Biochemist: Two sequences frame this discussion. The first is the target, a Pirin N-terminal domain-containing protein from Pseudomonadota, possibly one domain of a longer protein. The second is the starting binder, a 91-residue minibinder.
Target: MTMQHRPRTHAPRAAIAAVQHGETMTRGTGFEALSFVHRQLDGLMDPLIMVDHFTMTEPTFSPHAHAGISAVSVLFADSTGSFRNRDSLGNDIELAPGDLYWLTTARGAVHDEAPTPGSQTHALQIFVNLPAAQ
Starting binder: MSSSKKIKAKATLESKDKSFLKQLAEVLERILSIYYEAKAEDDDKSGYARYYLYIEVEDSEEKKKKVSFFIQILDSALGDEADIDIEFEDE
Where on the target does the binder sit?

Structural biologist: On a largely greasy surface. Target strands supply L34, F36, V51, V72, V74, L100, W102, L124, I126 and V128, and a target loop adds M45, P47 and L48. Polar points are scattered among them: the target's D46, H53, G98 and H122. The binder covers this with two helices and the loop after the second. Every structure and every effect on binding described here is computed by a prediction model, not measured in a laboratory.

Biochemist: The first step is L74W, on the binder's helix 2. How does it compare with the starting design?

Structural biologist: It is predicted to bind far worse, so the starting design remains the incumbent. Binder L74 rests against the target's V51. With W74 the model settles on no reliable placement, so no new contacts can be read. Tryptophan is much bulkier than leucine, and the likely trouble is lack of room.

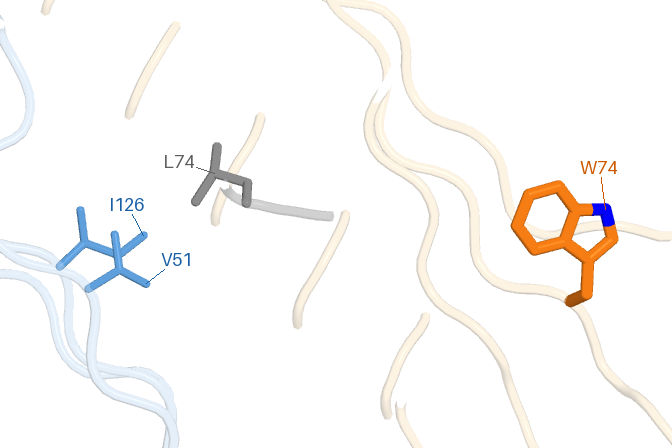
L74W laid onto the earlier design's pose, with the old side chain gray, the new one orange, and the target's V51 and I126 blue. The close-ups each come from a single predicted structure, whose polar contacts are dashed; the text counts only contacts that most of the models share.

Biochemist: Next is E81K, in the binder loop that follows helix 2. What happens?

Structural biologist: Predicted binding is far weaker, and the incumbent stands. E81 lies against the target's F76. K81 makes only glancing contact with the target's H53, D78 and H122, and the whole binder shifts. The replacement turns a negative charge positive, and losing the acid may be what hurts.

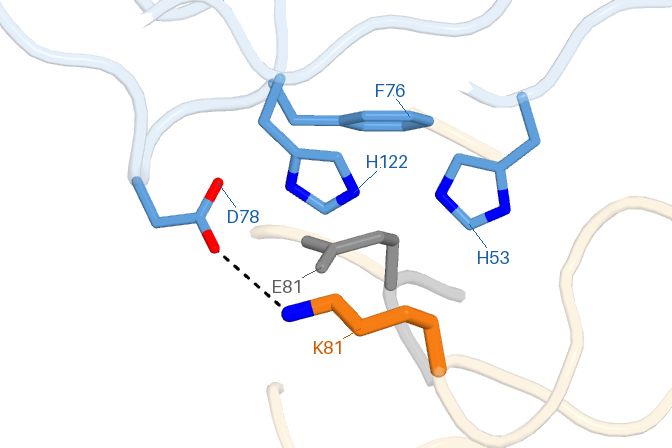
Close-up of E81K with the target's H53, F76, D78 and H122.

Biochemist: On helix 1 of the binder, Q23E replaces an amide with an acid of similar size. Does that matter?

Structural biologist: Yes, it is expected to hurt, and it is not kept. Q23 contacts the target's V74, and its side chain hydrogen-bonds to the backbone of the target's G98. E23 loses both and only grazes G98 and L100. Elsewhere, binder L74 lets go of the target's V51. The target's D99, next to G98 in sequence, is already acidic, so a second negative charge is probably unwelcome.

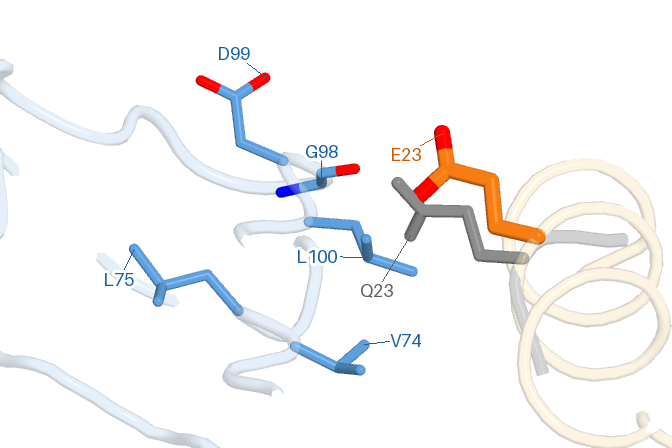
Close-up of Q23E with the target's V74, L75, G98, D99 and L100.

Biochemist: D17N goes the other way, from acid to amide, in the loop before helix 1. What is its effect?

Structural biologist: It underperforms the incumbent in silico, and D17 stays. The contacts explain little: D17 has just a faint touch on the target's A77, which N17 loses, and binder L74 again comes away from the target's V51. The two side chains are nearly the same size, so the missing charge is the likelier cause.

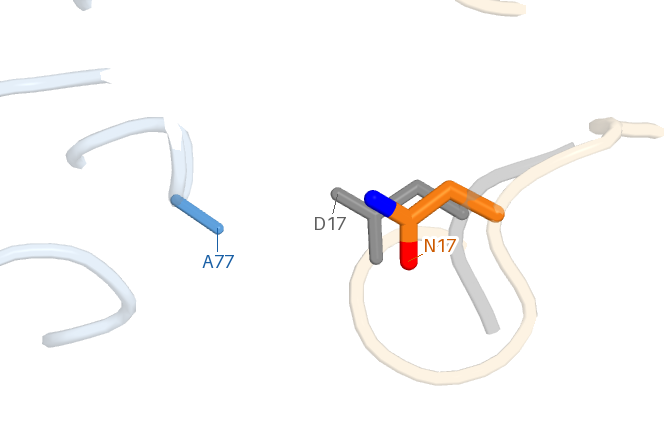
Close-up of D17N with the target's A77.

Biochemist: F20Y adds one hydroxyl to an aromatic ring on helix 1. How does it fare?

Structural biologist: It is expected to be a weaker binder, so F20 is retained. F20 sits against the target's V74 and F76, while Y20 keeps only F76. Binder I73 also loses the target's L48. There are gains, with binder S76 hydrogen-bonding to the backbone of the target's Q20 and binder E81 reaching the target's H122, but they don't make up the difference. A polar hydroxyl probably suits this greasy spot poorly.

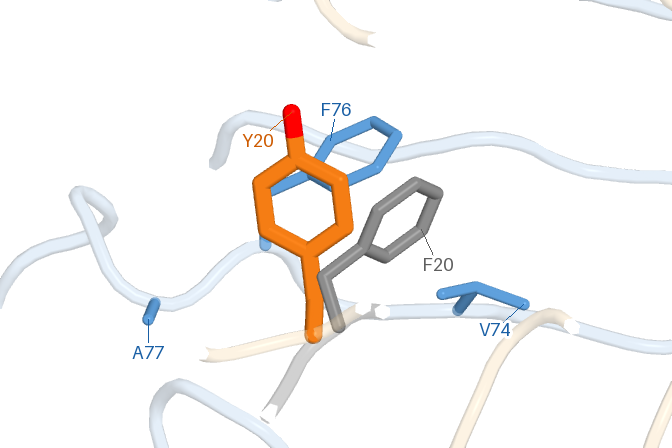
Close-up of F20Y with the target's V74, F76 and A77.

Biochemist: Position 81 returns with E81R. Does arginine behave differently from lysine there?

Structural biologist: In its contacts, yes; in its outcome, no. Predicted binding is far weaker than the incumbent's. R81 forms a salt bridge with the target's D78 and a hydrogen bond with the target's H122, yet the binder shifts. Binder F20 then loses the target's V74, I31 loses V128 and Y35 loses P131, while Q23 and V27 pick up new neighbors. The local bonds look good, so the cost more likely lies in the shift and the lost acid.

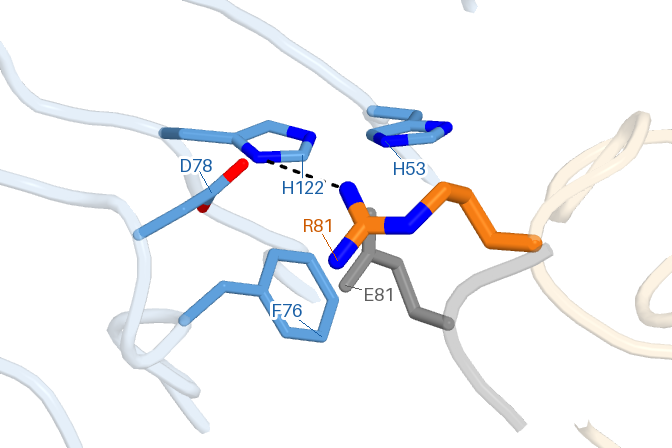
Close-up of E81R with the target's H53, F76, D78 and H122.

Biochemist: L78F enlarges a side chain at the end of helix 2. What does the model say?

Structural biologist: It is predicted to bind worse, and L78 remains. L78 has only slight contact with the target's H53 and L124. F78 settles more firmly against L124, and binder E81 gains the target's H122. In exchange, three binder residues lose target contacts: Y35 with P131, I73 with L48, and L74 with V51. The larger ring seems to improve its own spot at its neighbors' expense.

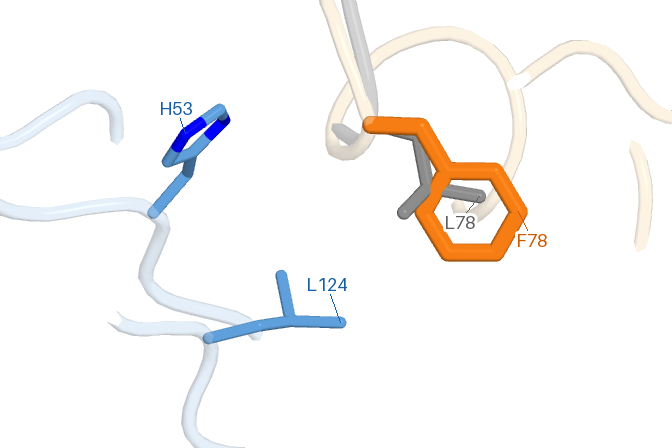
Close-up of L78F with the target's H53 and L124.

Biochemist: A77M puts a long side chain where helix 2 has a small one. Is that an advantage?

Structural biologist: No, it is expected to hurt badly, and A77 stays. A77 nestles against the target's F36 and V51, and its backbone hydrogen-bonds to the target's H53. M77 keeps that bond and touches more of the target, adding L34, S35 and D52. But the binder moves, and Y35 loses the target's P131 while S76 loses F36. The extra length probably forces the helix out of place.

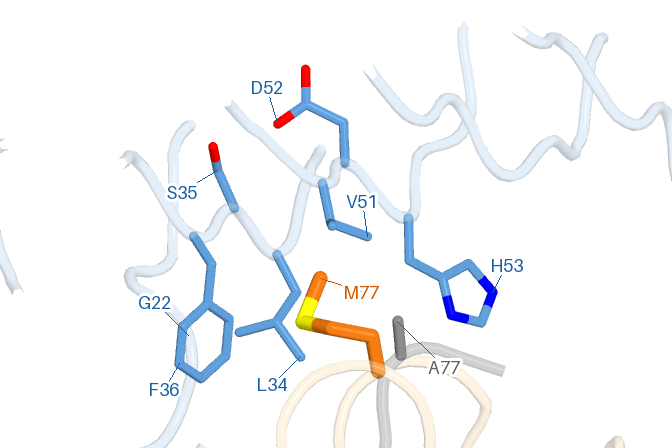
Close-up of A77M with the target's G22, L34, S35, F36, V51, D52 and H53.

Biochemist: G79E gives a side chain to a bare position in the loop after helix 2. What does it do?

Structural biologist: It outperforms the incumbent in silico, so E79 is carried forward. G79 has no lasting contact with the target. E79 lies against the target's L34 and H53 and hydrogen-bonds with H53, and binder Q23 also gains the target's L100. An acid beside a histidine is a natural polar pairing, which may be the source of the gain.

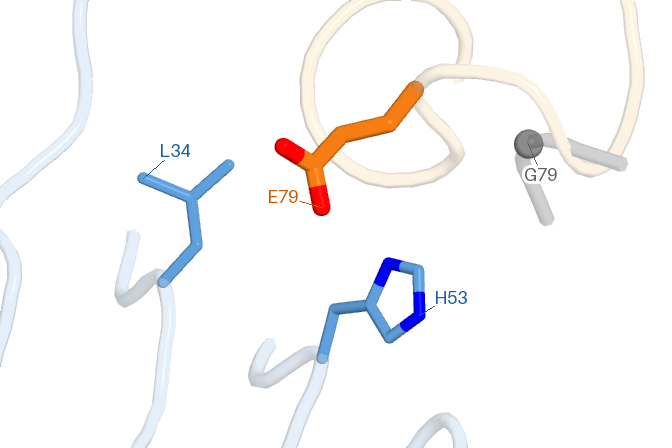
Close-up of G79E with the target's L34 and H53.

Biochemist: With E79 in place, S76M lengthens a helix 2 side chain. Any change?

Structural biologist: Essentially none is predicted, and the incumbent keeps S76. S76 touches the target's F36; M76 touches F36 and Q20, and binder V27 gains the target's W102. The added contact is presumably offset by something the contacts don't reveal.

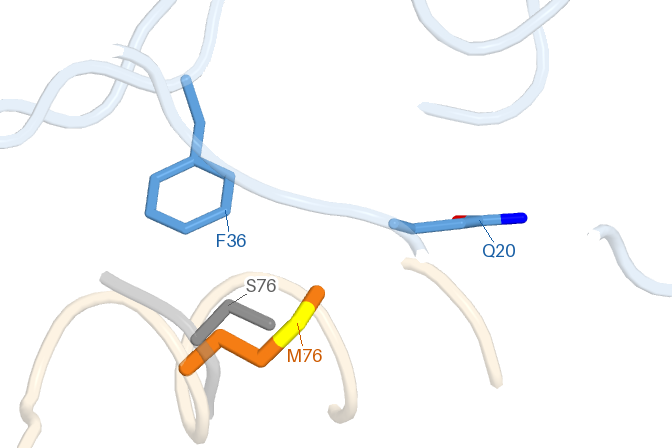
Close-up of S76M with the target's Q20 and F36.

Biochemist: E81L tests a greasy, uncharged side chain at position 81. How does it score against the incumbent?

Structural biologist: Far worse by prediction, so E81 stays. The contacts don't explain it: L81 still meets the target's F76, adds H53, and binder I73 gains the target's V51. What L81 shares with the lysine and arginine versions is the missing negative charge, so an acid may matter here beyond what the contacts show.

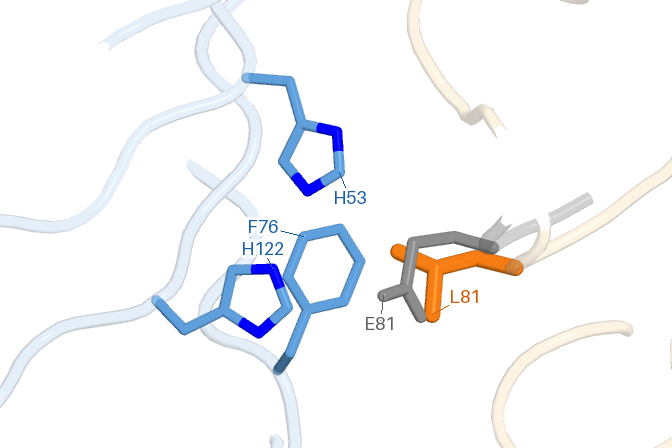
Close-up of E81L with the target's H53, F76 and H122.

Biochemist: E79P changes the glutamate now in the incumbent. What follows?

Structural biologist: Predicted binding is much weaker, and E79 is kept. P79 still touches the target's H53 but loses the hydrogen bond to it and the contact with L34. Binder Q23 loses the target's L100 and A77 loses V51, though I73 gains V51. Proline's side chain has no polar group to replace the lost bond, which probably accounts for part of the drop.

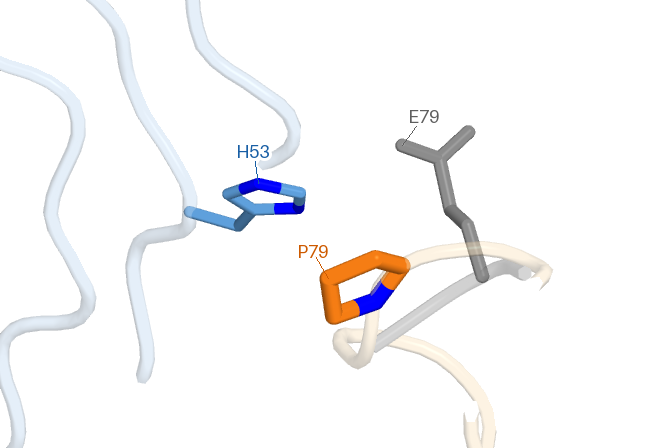
E79P, with the old binder laid onto the new pose and the target's H53 shown.

Biochemist: E14K reverses a charge on the binder's first strand. Does it register?

Structural biologist: Hardly: the two designs are predicted to bind about equally, and E14 remains. Neither side chain holds a steady contact with the target. On helix 1, V27 gains the target's W102 as I31 loses it. A position this detached probably has little say.

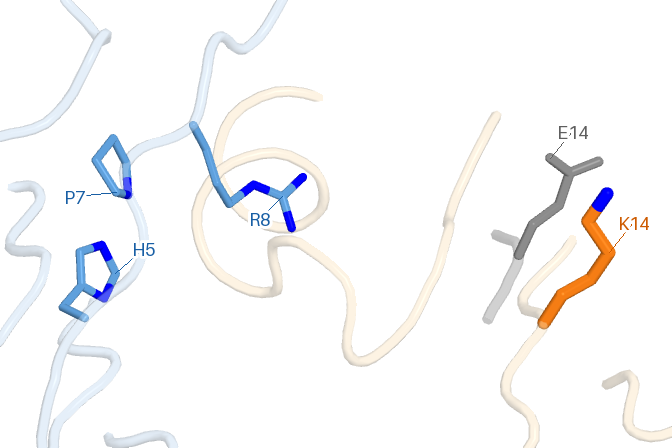
Close-up of E14K with the target's H5, P7 and R8.

Biochemist: And Y48E, in a binder loop?

Structural biologist: No real difference is expected here either, and Y48 stays. Neither the tyrosine nor the glutamate makes a lasting contact with the target, which fits the flat result.

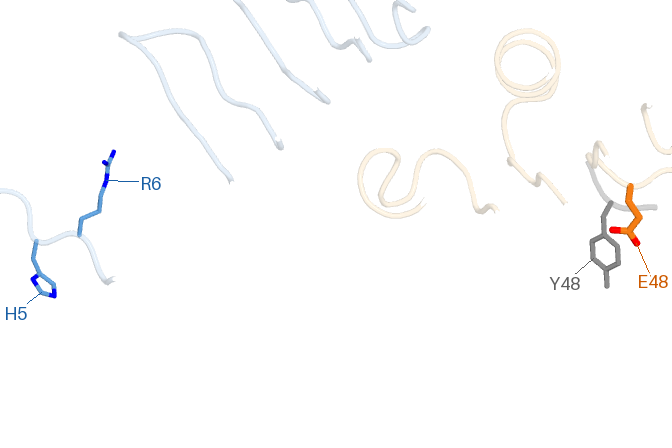
Close-up of Y48E with the target's H5 and R6.

Biochemist: Position 23 comes up again with Q23N, which keeps the amide but shortens the side chain. What is the outcome?

Structural biologist: It is expected to be a stronger binder, and N23 joins E79 in the incumbent. N23 has the same contacts as Q23: a side-chain hydrogen bond to the backbone of the target's G98, and L100 alongside. The differences lie elsewhere, because the binder shifts. D17 now hydrogen-bonds to the backbone of the target's A77 and F20 reaches L124, while I31 loses W102 and F69 loses L41. The shorter amide may simply allow a better overall fit.

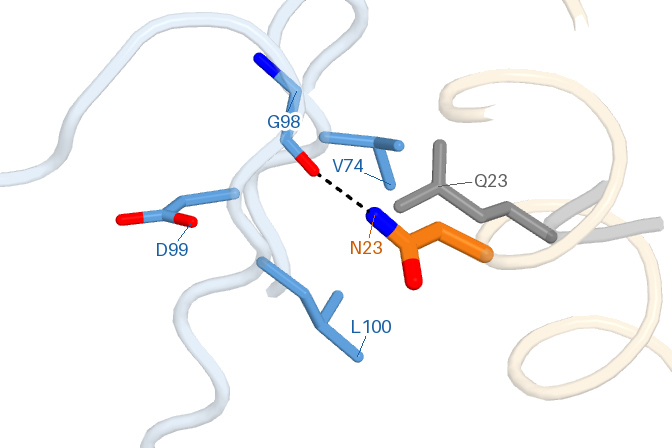
Close-up of Q23N with the target's V74, G98, D99 and L100.

Biochemist: A77E places a long, charged side chain on helix 2. How does it compare?

Structural biologist: Predicted binding is weaker, so A77 remains. E77 keeps the backbone hydrogen bond to the target's H53 and the contacts with F36 and V51, and adds L34. But binder S76 loses its hydrogen bond to the backbone of the target's Q20 and its contact with F36, and F69 loses L44. As with methionine, size is the probable problem.

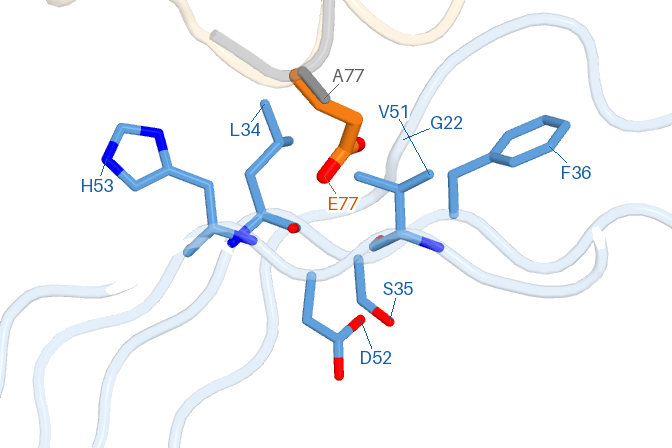
Close-up of A77E with the target's G22, L34, S35, F36, V51, D52 and H53.

Biochemist: F69L trims an aromatic side chain on helix 2 to a smaller greasy one. What changes?

Structural biologist: Contacts change, but predicted binding stays about level, and F69 is kept. F69 touches the target's I16, V19, Q20 and L44; L69 holds only L44, and binder S76 loses its bond to Q20. The contacts would suggest a loss, so they don't account for this result. Perhaps a greasy side chain of either size is enough.

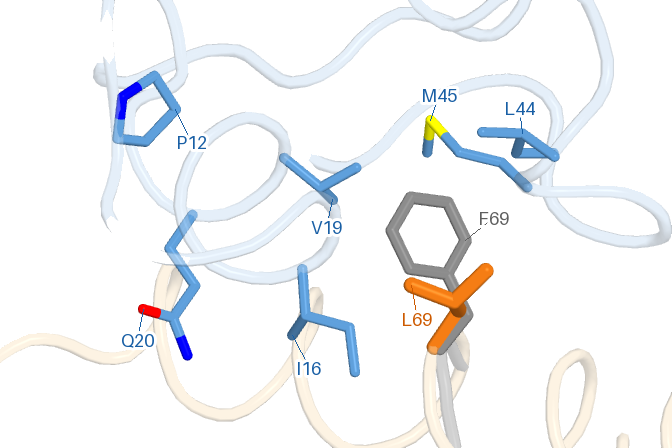
Close-up of F69L with the target's P12, I16, V19, Q20, L44 and M45.

Biochemist: I73E puts a charge on the same helix. What is predicted?

Structural biologist: Far weaker binding, so I73 stays. I73 is surrounded by the target's V19, F36, M45 and L48. E73 keeps only F36, and binder S76 again loses Q20. A charged side chain is a poor match for so greasy a pocket.

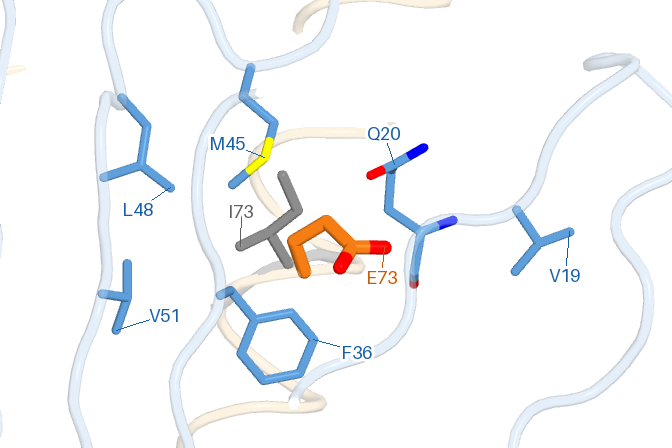
Close-up of I73E with the target's V19, Q20, F36, M45, L48 and V51.

Biochemist: Which design stands at the end, then?

Structural biologist: The one carrying Q23N/G79E, which is predicted to bind far better than the starting design.
Final binder: MSSSKKIKAKATLESKDKSFLKNLAEVLERILSIYYEAKAEDDDKSGYARYYLYIEVEDSEEKKKKVSFFIQILDSALEDEADIDIEFEDE

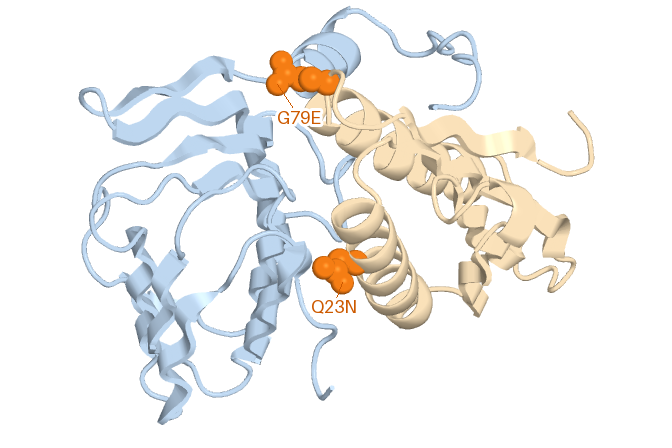
The whole final complex, with the target pale blue, the binder pale orange, and the side chains that differ from the start, N23 and E79, as orange spheres.

Biochemist: What does this target want from a binder?

Structural biologist: The predictions favor a greasy core with a few well-placed polar groups. On helix 2, I73 should stay greasy, since a charge there is very costly. Position 69 accepts phenylalanine or leucine. Position 77 wants a small residue, as both longer side chains hurt, and tryptophan at 74 looks too big. On helix 1, F20 does better without a hydroxyl. V27, I31, I34 and Y35 extend the greasy contact, but no replacement tests them.

Biochemist: And the polar positions?

Structural biologist: Position 23 favors a neutral amide, the shorter asparagine most of all, near the target's G98; an acid hurts. Position 79 favors glutamate beside the target's H53, over both glycine and proline. Position 81 should keep its acid, because lysine, arginine and leucine all cost heavily, though the contacts never fully show why. D17 also seems worth keeping, on the evidence of one replacement. K66 forms a salt bridge with the target's D46, but that remains untested.

Biochemist: What should a designer avoid?

Structural biologist: Bulk where helix 2 lies close to the target, charge in the greasy pocket, and trust in contact gains alone. M77 and R81 both gain local contacts, yet both are predicted to bind far worse as the binder shifts. Positions 14 and 48, away from the interface, appear to matter little.